# Sequence Variants of a Nanobody Designed Against Arylmalonate Decarboxylase

The target was arylmalonate decarboxylase from Pseudomonadota.

Target sequence: MANAETNSGRGKGYGWRLSLGMLLPSSNPVAEPELTRMLPEGVSLLTTRLKLAGSSREELLGMTGQIEGAVPLLCDAGVDRIVFNCTAVSTFDVEMGNMLRQRIEKIAARPATSTADGVIAGLKALGAKRIALITPYISSVVERETAFLEHHGFEVVRAVGRDLDEGKAMSSVEPGQWYRWALDHAGCGADVYFLSCTAIRVIDIVATLERDLGVPVLTSNQAMFWWCLRNAGLNDSPEAFGRLFTKHLPA

Starting nanobody, numbered sequentially: AVQLQASGGGFVQPGGSLRLSCAASGFTLGFRGAGWFRQAPGKEREFVSAINEKGDRTYYADSVKGRFTISRDNSKNTVYLQMNSLRAEDTATYYCAAIYMNPDSVTSQDNVLYWGQGTQVTVSS

Modelled complex:
């Protein structure tokens, strides 16, 4: 019997269980370190960056124009699946997720998904109905994301932003500030707290925040990565990164 | 354009068999789970069966388990439903779907990415 470890023809170097390709905003210094902490054995992450400096409509939509030039770079490395990892772009409107998946899959001939897909799947897996949306964003981004979530059947009972529009500014907020700010919104009637954005440093506070809020906490990088693992048939459940990882594909 | 085309429906007597096919175009079905739902006149659309992208995990509604078999052929971009031992209550329009395989709600219509056109199955003596 050949298992995955003895079948080196299936391995992608360090990604013998899954080699994941990520398209990431160029200004984002957070997603790669957070995912590295979450990576189980045999799963690798390879990143190609897309130019994005700010959060204007033109900049967010302009990022998508780089997909056709960037996707081949990930394909050259033999990735198994590709994720477009930007919350603000993938939640831009209700059709953006479909467009991103179709364009990437057409070029790559392999499965694709997005941050928004993972967020929606994660919220549903947690049984969420009433969301506290905690973000770094300027108001226009918060409003679009709220509308996106409500379109998918969730009630957003709290939606806040820090009026930041650049990745460096977002990544500069200390994890303790996210923790305290989320607790400032305790008791708002939410059954899930969504700390939204791939450029905020929050993965290490998720478990503690869940204990202190008494409800699940979802983050953009957490949900995206959970979704990528589950779609690849991997049921790894690292306890340090929140209740979402207790959710598996049905047997 | 994205399309799922279901076929193979028809009239059949109780205890008979039918095989439904659903061919995808405009996208790669093998990148997604696939499923079958059905809707009888005057009723809500309900889950029938699902299969994961590799085809090695299958799911069935209790009412069809043991009688229906879902399968897929990713080289043909197609999913199938073999329906045996058909009963009058199986009469419905059957819809195939490309689905996300959500860990806690494989039966939910909320996981449907694309719906196919329906094919009618009528089981009557």
């Amino acid at each position: 019997m050949a298992n995955a470890e003895t079948n080196s023809g299936r391995g992608k170097g360090y990604g013998w269980r899954l080699s994941l390709g990520m398209l990431l905003p160029s200004s984002n210094p957070v997603a790669e370190p957070e995912l590295t902490r979450m990576l189980p054995e045999g799963v690798s992450l390879l990143t190609t960056r897309l130019k994005l400096a700010g959060s204007s409509r033109e900049e967010l939509l302009g990022m998508t124009g780089q997909i056709e030039g960037a996707v081949p770079l990930l394909c050259d490395a033999g990735v198994d699946r590709i994720v477009f990892n930007c919350t603000a772009v993938s939640t831009f409107d209700v059709e953006m997720g479909n467009m991103l998946r179709q364009r990437i899959e057409k070029i790559a001939a392999r499965p694709a998904t997005s941050t928004a897909d993972g967020v929606i799947a994660g919220l549903k897996a947690l049984g969420a109905k009433r969301i506290a949306l905690i973000t770094p964003y300027i108001s226009s981004v918060v409003e679009r994301e709220t509308a996106f979530l409500e379109h998918h059947g969730f009630e957003v009972v709290r939606a806040v932003g820090r009026d930041l529009d650049e990745g460096k500014a977002m990544s500069s907020v200390e994890p303790g500030q996210w923790y305290r700010w989320a607790l400032d919104h305790a008791g708002c009637g939410a059954d899930v707290y969504f700390l939204s954005c791939t450029a905020i440093r929050v993965i290490d506070i998720v478990a503690t925040l869940e204990r202190d809020l008494g409800v699940p906490v979802l983050t953009s990088n957490q949900a995206m990565f959970w979704w990528c693992l589950r779609n690849a048939g991997l049921n790894d459940s690292p306890e340090a990164f929140g209740r979402l990882f207790t959710k598996h594909l049905p047997a | 354009a994205v399309q799922l085309q279901a076929s193979g429906g028809g009239f059949v007597q109780p205890g008979g068999s039918l095989r439904l096919s659903c061919a995808a175009s405009g996208f790669t079905l093998g990148f997604r789970g696939a499923g079958w739902f059905r809707q009888a006149p005057g009723k809500e659309r309900e889950f029938v069966s699902a299969i994961n992208e590799k085809g090695d995990r299958t799911y069935y509604a209790d009412s069809v388990k043991g009688r229906f078999t879902i399968s897929r052929d990713n080289s043909k971009n197609t999913v199938y439903l073999q329906m045996n031992s058909l009963r009058a209550e199986d009469t419905a329009t059957y819809y195939c779907a490309a689905i996300y395989m959500n860990p806690d709600s494989v039966t939910s219509q909320d996981n449907v990415l694309y719906w196919g056109q329906g094919t009618q199955v009528t089981v009557s003596s």

Every structure and binding effect described here was predicted by computation, not measured.

## 1. Position 59

The first mutation, Y to L at position 59, was predicted to help binding. The starting nanobody had no reliable placement on the target, and the new CDR2 leucine made no lasting contact, so the contacts did not explain the gain. This mutant became the parent, the design on which further mutations were made.

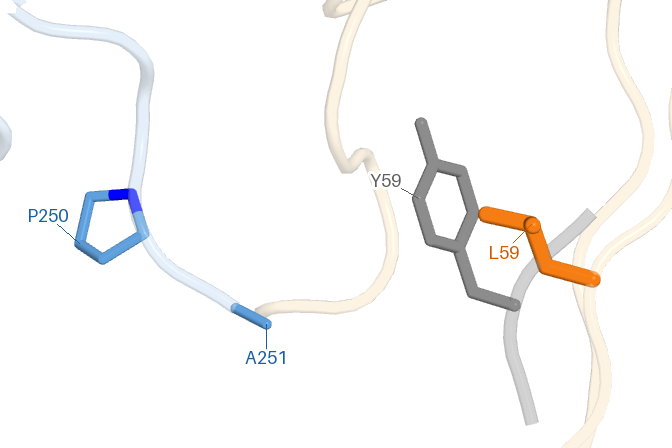
Y to L at position 59, with the old side chain gray, the new one orange and target P250 and A251 blue. These views use one predicted model apiece and draw its polar contacts as dashes; the discussion ignores those that don't recur across predictions.

## 2. Position 57

With R to S at position 57, the modelled complex appeared more stable than the parent's. Neither side chain at this CDR2 position engaged the target consistently, leaving the cause unclear. S57 was carried forward.

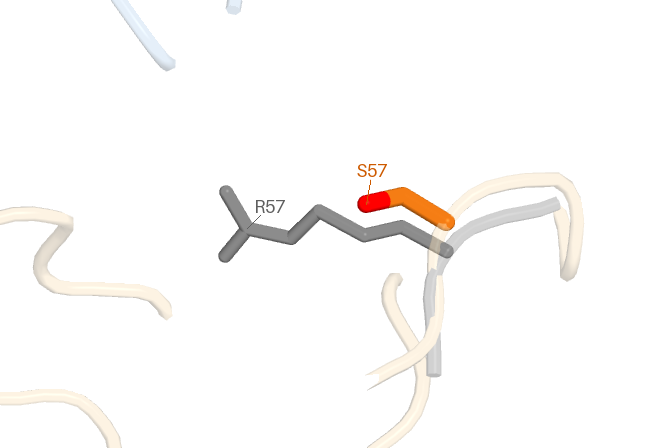
R to S at position 57, with no target residue near enough to draw.

## 3. Position 107

Given T to W at position 107, the mutant was expected to fall far short of the parent in binding. The CDR3 threonine had made no persistent contact, yet with tryptophan the nanobody could not be placed reliably. The bulky ring may have disturbed the loop. T107 stayed.

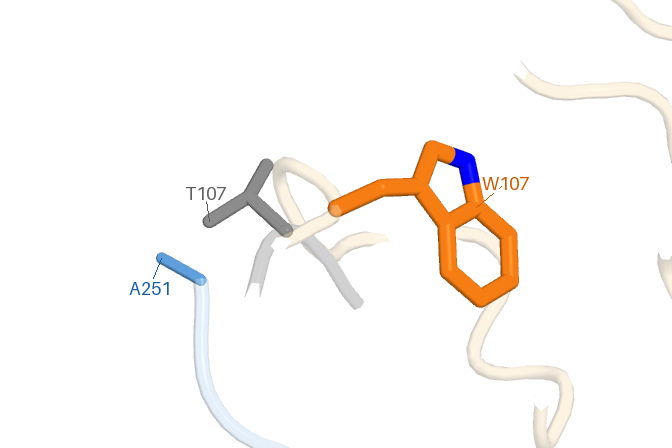
T to W at position 107, near target A251.

## 4. Position 102

For the mutant with N to L at position 102, predicted binding deteriorated sharply. This CDR3 asparagine had only brushed target W226, W227 and R230, but leucine left no dependable binding arrangement. Since the two are similar in size, the polar amide may have mattered, perhaps in shaping the loop. N102 was kept.

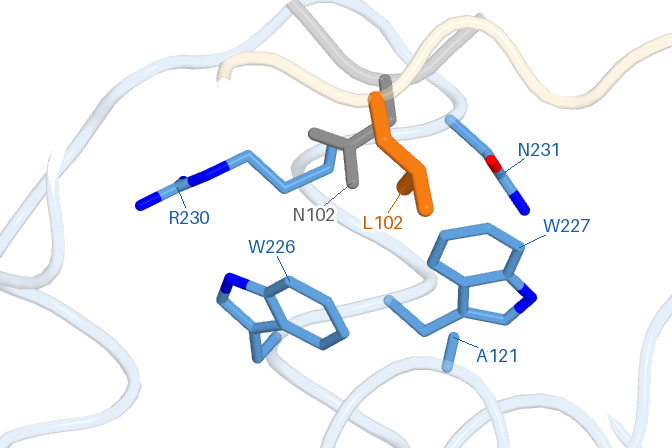
N to L at position 102, overlaid on the parent's pose beside target W226, W227 and R230.

## 5. Position 104

When it came to D to K at position 104, computed binding got worse. The CDR3 aspartate had formed a salt bridge with target R230, whereas lysine merely grazed target A251. The nanobody shifted, bringing its N102 against target L249, while its S105 hydrogen-bonded to that residue's backbone and rested on target P250. These additions apparently did not repay the lost charge pair, and D104 remained.

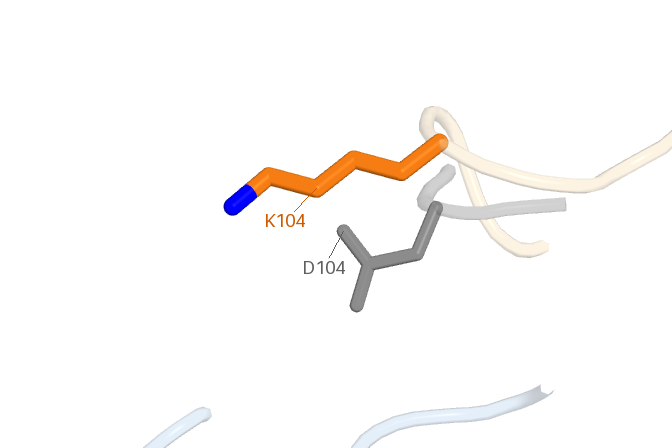
D to K at position 104, with the parent overlaid on the new pose and no target residue close enough to draw.

## 6. Positions 32, 100 and 105

Once R to Y at position 32, Y to W at position 100 and S to M at position 105 were introduced, the nanobody was predicted to bind more tightly.

In CDR1, R32 had formed a salt bridge with target E105 while lying near the like charge of target R101. Tyrosine packed against both and hydrogen-bonded to E105. In CDR3, Y100 had rested on target W227 and N231, whereas the larger tryptophan spanned target R101, T113, D117 and W227. Position 105 stayed peripheral, trading a faint contact with target P250 for equally faint ones with A121 and K124.

Elsewhere, binder M101 gained packing and a hydrogen bond from its backbone to target N231, and binder Y114 gained a hydrogen bond to target Q102. This mutant alone could not apportion the credit. All three mutations passed into the new parent.

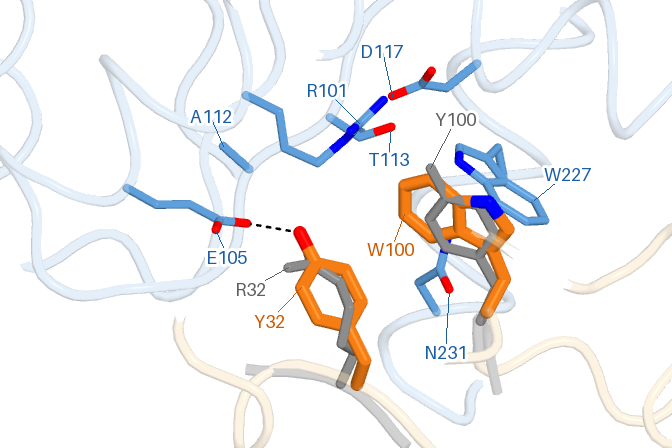
Y to W at position 100 and R to Y at position 32, among target R101, E105, T113, D117 and W227.

## 7. Position 31

The next mutation, F to S at position 31, was predicted to hurt binding greatly. The CDR1 phenylalanine had lain against target E105, A109, R110 and P111, where a helix gives way to a loop. With serine, no convincing complex emerged, probably because a small polar group could not cover that surface. F31 was retained.

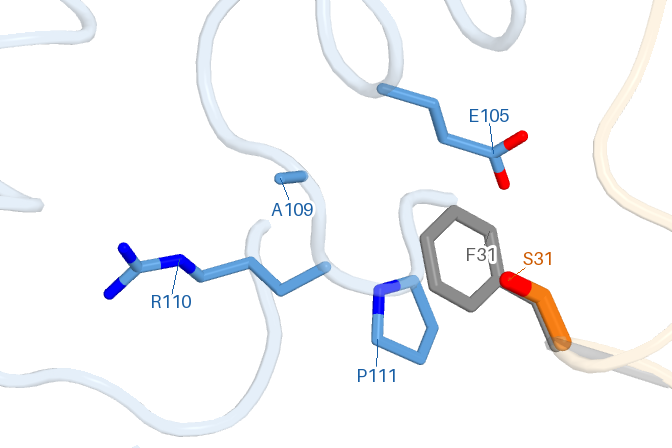
F to S at position 31, overlaid on the parent's pose beside target E105, A109, R110 and P111.

## 8. Position 32

Carrying Y to N at position 32, the modelled complex appeared much less stable than the parent's. Tyrosine had packed against target R101 and E105 and hydrogen-bonded to the latter, but the mutant had no settled orientation. Asparagine can also donate hydrogen bonds, so its shorter reach was a plausible cause. The parent was unchanged.

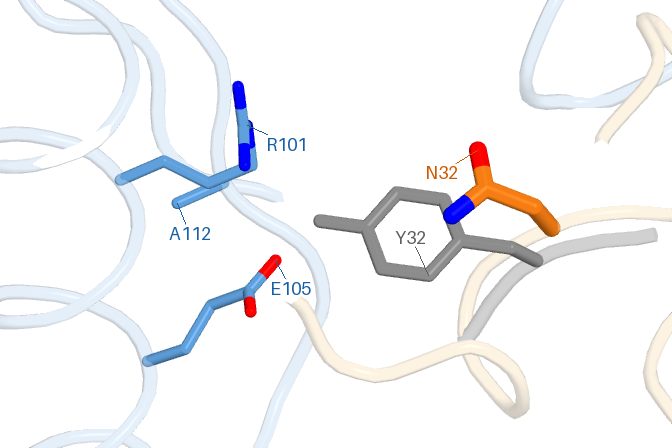
Y to N at position 32, near target R101, E105 and A112.

## 9. Position 110

Given D to T at position 110, the mutant was expected to bind less well than the parent. The CDR3 aspartate had packed against target K124, while threonine reached that lysine through a backbone hydrogen bond. A negative side chain presumably suited this positive neighbour better. D110 stayed.

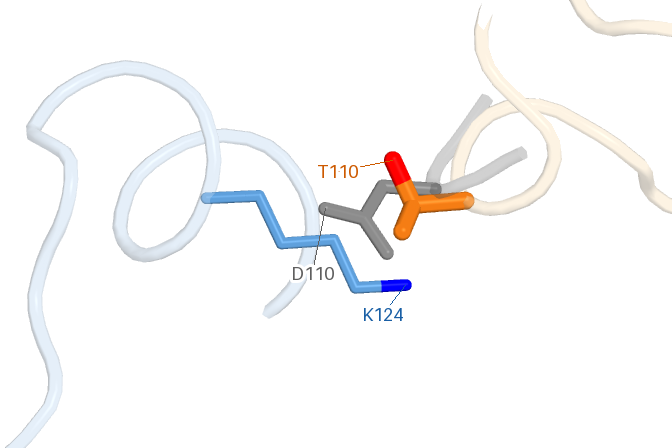
D to T at position 110, beside target K124.

## 10. Position 100

For W to A at position 100, predicted binding declined steeply. Tryptophan had bridged target R101, T113, D117 and W227, and with alanine the nanobody's placement became uncertain. A lone methyl group probably left most of this broad patch uncovered. The mutation was discarded.

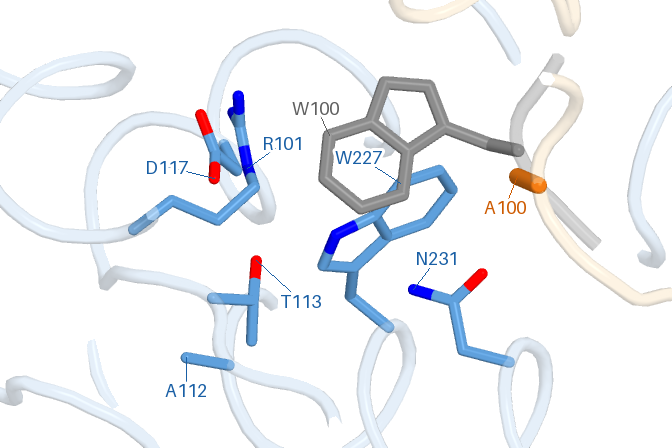
W to A at position 100, among target R101, T113, D117 and W227.

## 11. Position 100

In the case of W to Y at position 100, computed binding got worse. Tyrosine kept target W227 and picked up N231, but no longer reached R101, T113 or D117. Binder M101 lost its packing and hydrogen bond with target N231, although binder N102 settled against target R230.

This reversion isolated one mutation from mutant 6 and supported keeping W100. The order of tryptophan, then tyrosine, then alanine suggested that the site rewarded a large aromatic surface.

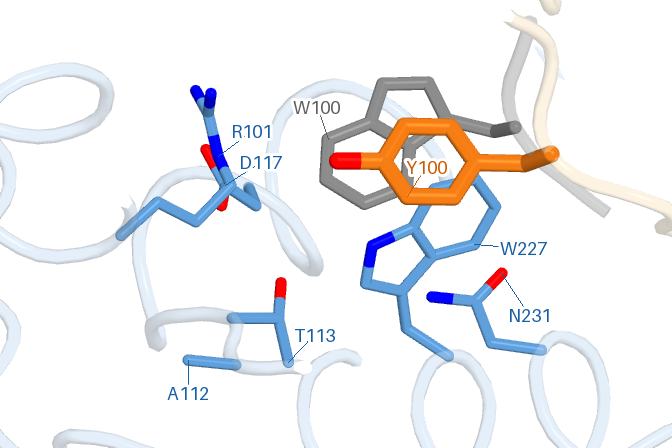
W to Y at position 100, with target R101, T113, D117, W227 and N231.

## 12. Position 32

Once Y to F at position 32 was introduced, the nanobody was predicted to bind far more loosely. Phenylalanine preserved the ring that had lain on target R101 and E105, yet gave no well-defined complex. Only the hydroxyl had been removed, which pointed to the importance of its hydrogen bond to E105. The parent stood.

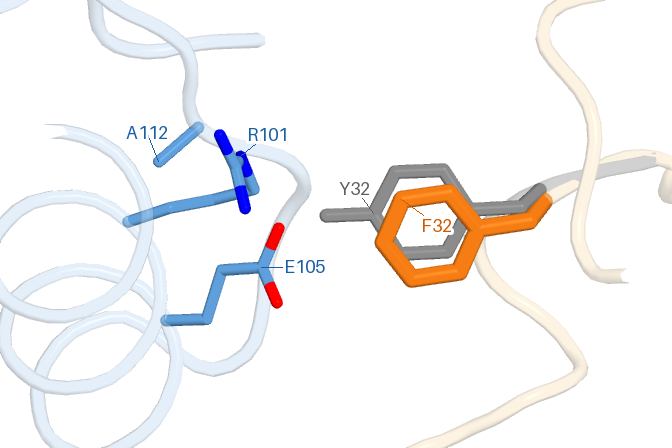
Y to F at position 32, overlaid on the parent's pose beside target R101, E105 and A112.

## 13. Positions 31, 100 and 114

Together, F to R at position 31, W to S at position 100 and Y to L at position 114 were predicted to hurt binding severely. Binder F31 had covered the target patch around P111, W100 had reached across to target W227, and Y114 in CDR3 had hydrogen-bonded to target R101 and Q102. Without these rings, no reliable placement was found. Changes at 31 and 100 had already been costly alone, so the leucine's share could not be judged. None was kept.

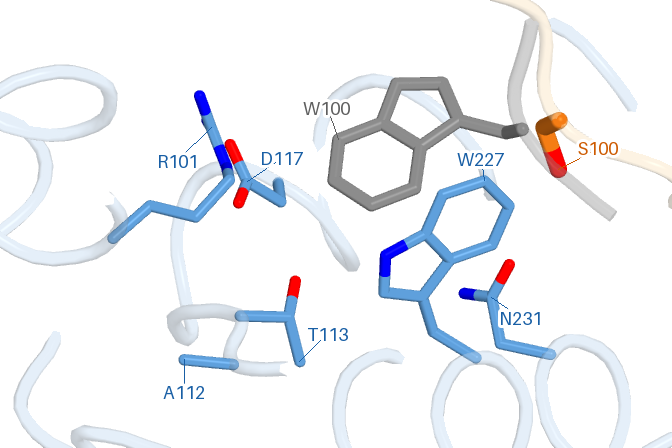
W to S at position 100, overlaid on the parent's pose among target R101, T113, D117 and W227.

## 14. Positions 101, 105 and 113

Carrying M to F at position 101, M to T at position 105 and L to Y at position 113, the modelled complex appeared far less stable than the parent's. In the parent's CDR3, M101 had engaged target N231, M105 had skimmed target A121 and K124, and L113 had leaned on target R101. The mutant found no clear orientation. The two new rings may have crowded the interface, but no single mutation could be blamed. All three were dropped.

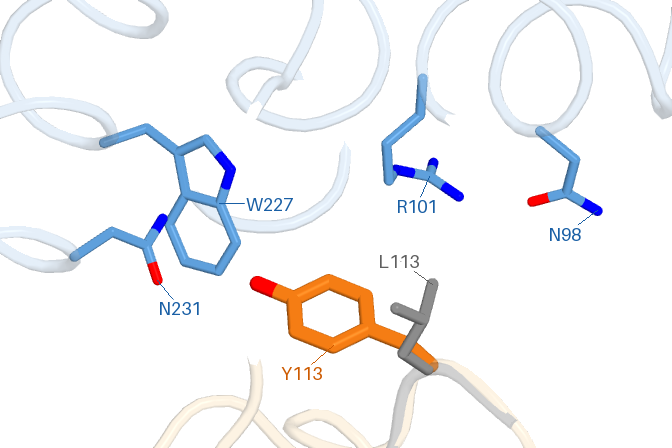
L to Y at position 113, overlaid on the parent's pose near target N98, R101, W227 and N231.

## 15. Position 32

Given Y to R at position 32, the mutant was expected to surpass the parent in binding. The restored arginine replaced tyrosine's packing and hydrogen bond with a salt bridge to target E105 and a hydrogen bond to the backbone of target A112. These apparently outweighed the nearby positive charge of target R101.

The nanobody also shifted. Its M101 left target N231 for W227, R230 and L249, and its N102 lost packing against target W227. The result suggested that mutant 6 had improved despite its tyrosine. R32 was carried forward.

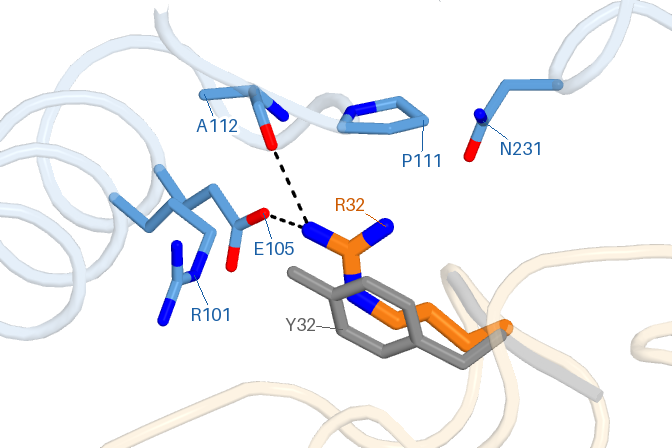
Y to R at position 32, near target R101, E105 and A112.

## 16. Positions 31, 32 and 114

For the mutant with F to D at position 31, R to S at position 32 and Y to W at position 114, predicted binding deteriorated greatly. The mutations removed the ring beside target P111, the charge paired with target E105 and the tyrosine hydrogen-bonded to target R101. No dependable complex remained. Aspartate may also have repelled target E105, although the three effects could not be separated. The parent was retained.

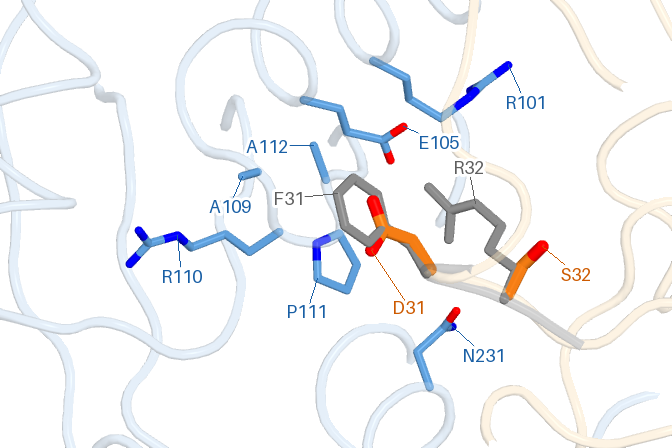
F to D at position 31 and R to S at position 32, overlaid on the parent's pose near target R101, E105, P111 and A112.

## What the predictions favored

Mutant 15 was the best design overall, with far better predicted binding than the start. It differed from the start by S57, L59, W100 and M105.

Final sequence: AVQLQASGGGFVQPGGSLRLSCAASGFTLGFRGAGWFRQAPGKEREFVSAINEKGDSTLYADSVKGRFTISRDNSKNTVYLQMNSLRAEDTATYYCAAIWMNPDMVTSQDNVLYWGQGTQVTVSS

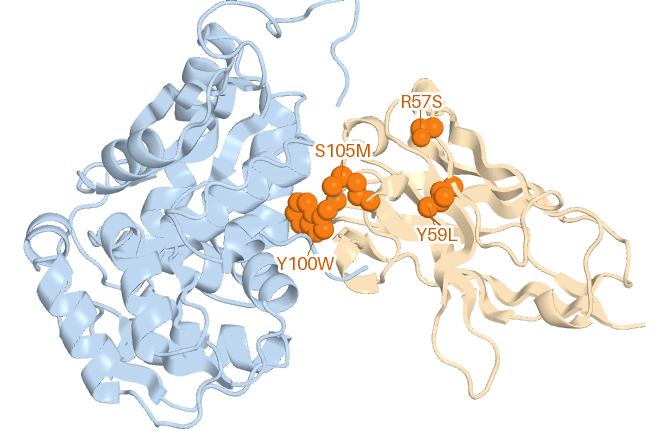
The final complex, with the target pale blue, the nanobody pale orange and side chains differing from the start as orange spheres.

The predictions favored an interface carried by CDR1 and CDR3. Binder position 100 did best with a large aromatic spanning target R101, T113, D117 and W227, and position 31 with a ring against target E105 and the A109 to P111 loop. Position 32 appeared to need a long hydrogen-bond donor reaching target E105, preferably arginine, and position 110 an acid to pair with target K124.

Supporting contacts, not tested individually, came from binder L113 and Y114 on target R101, and from binder M101, M105, V106 and S108 along the target's H248 to P250 tail. Binder S57, L59, N102, D104 and T107 were preferred to the alternatives tried, although none was a steady contact in the final complex.

The predictions argued against small side chains at binder positions 31 and 100, a short or nonpolar one at 32, leucine at 102, charge reversal at 104, tryptophan at 107 and loss of the negative charge at 110.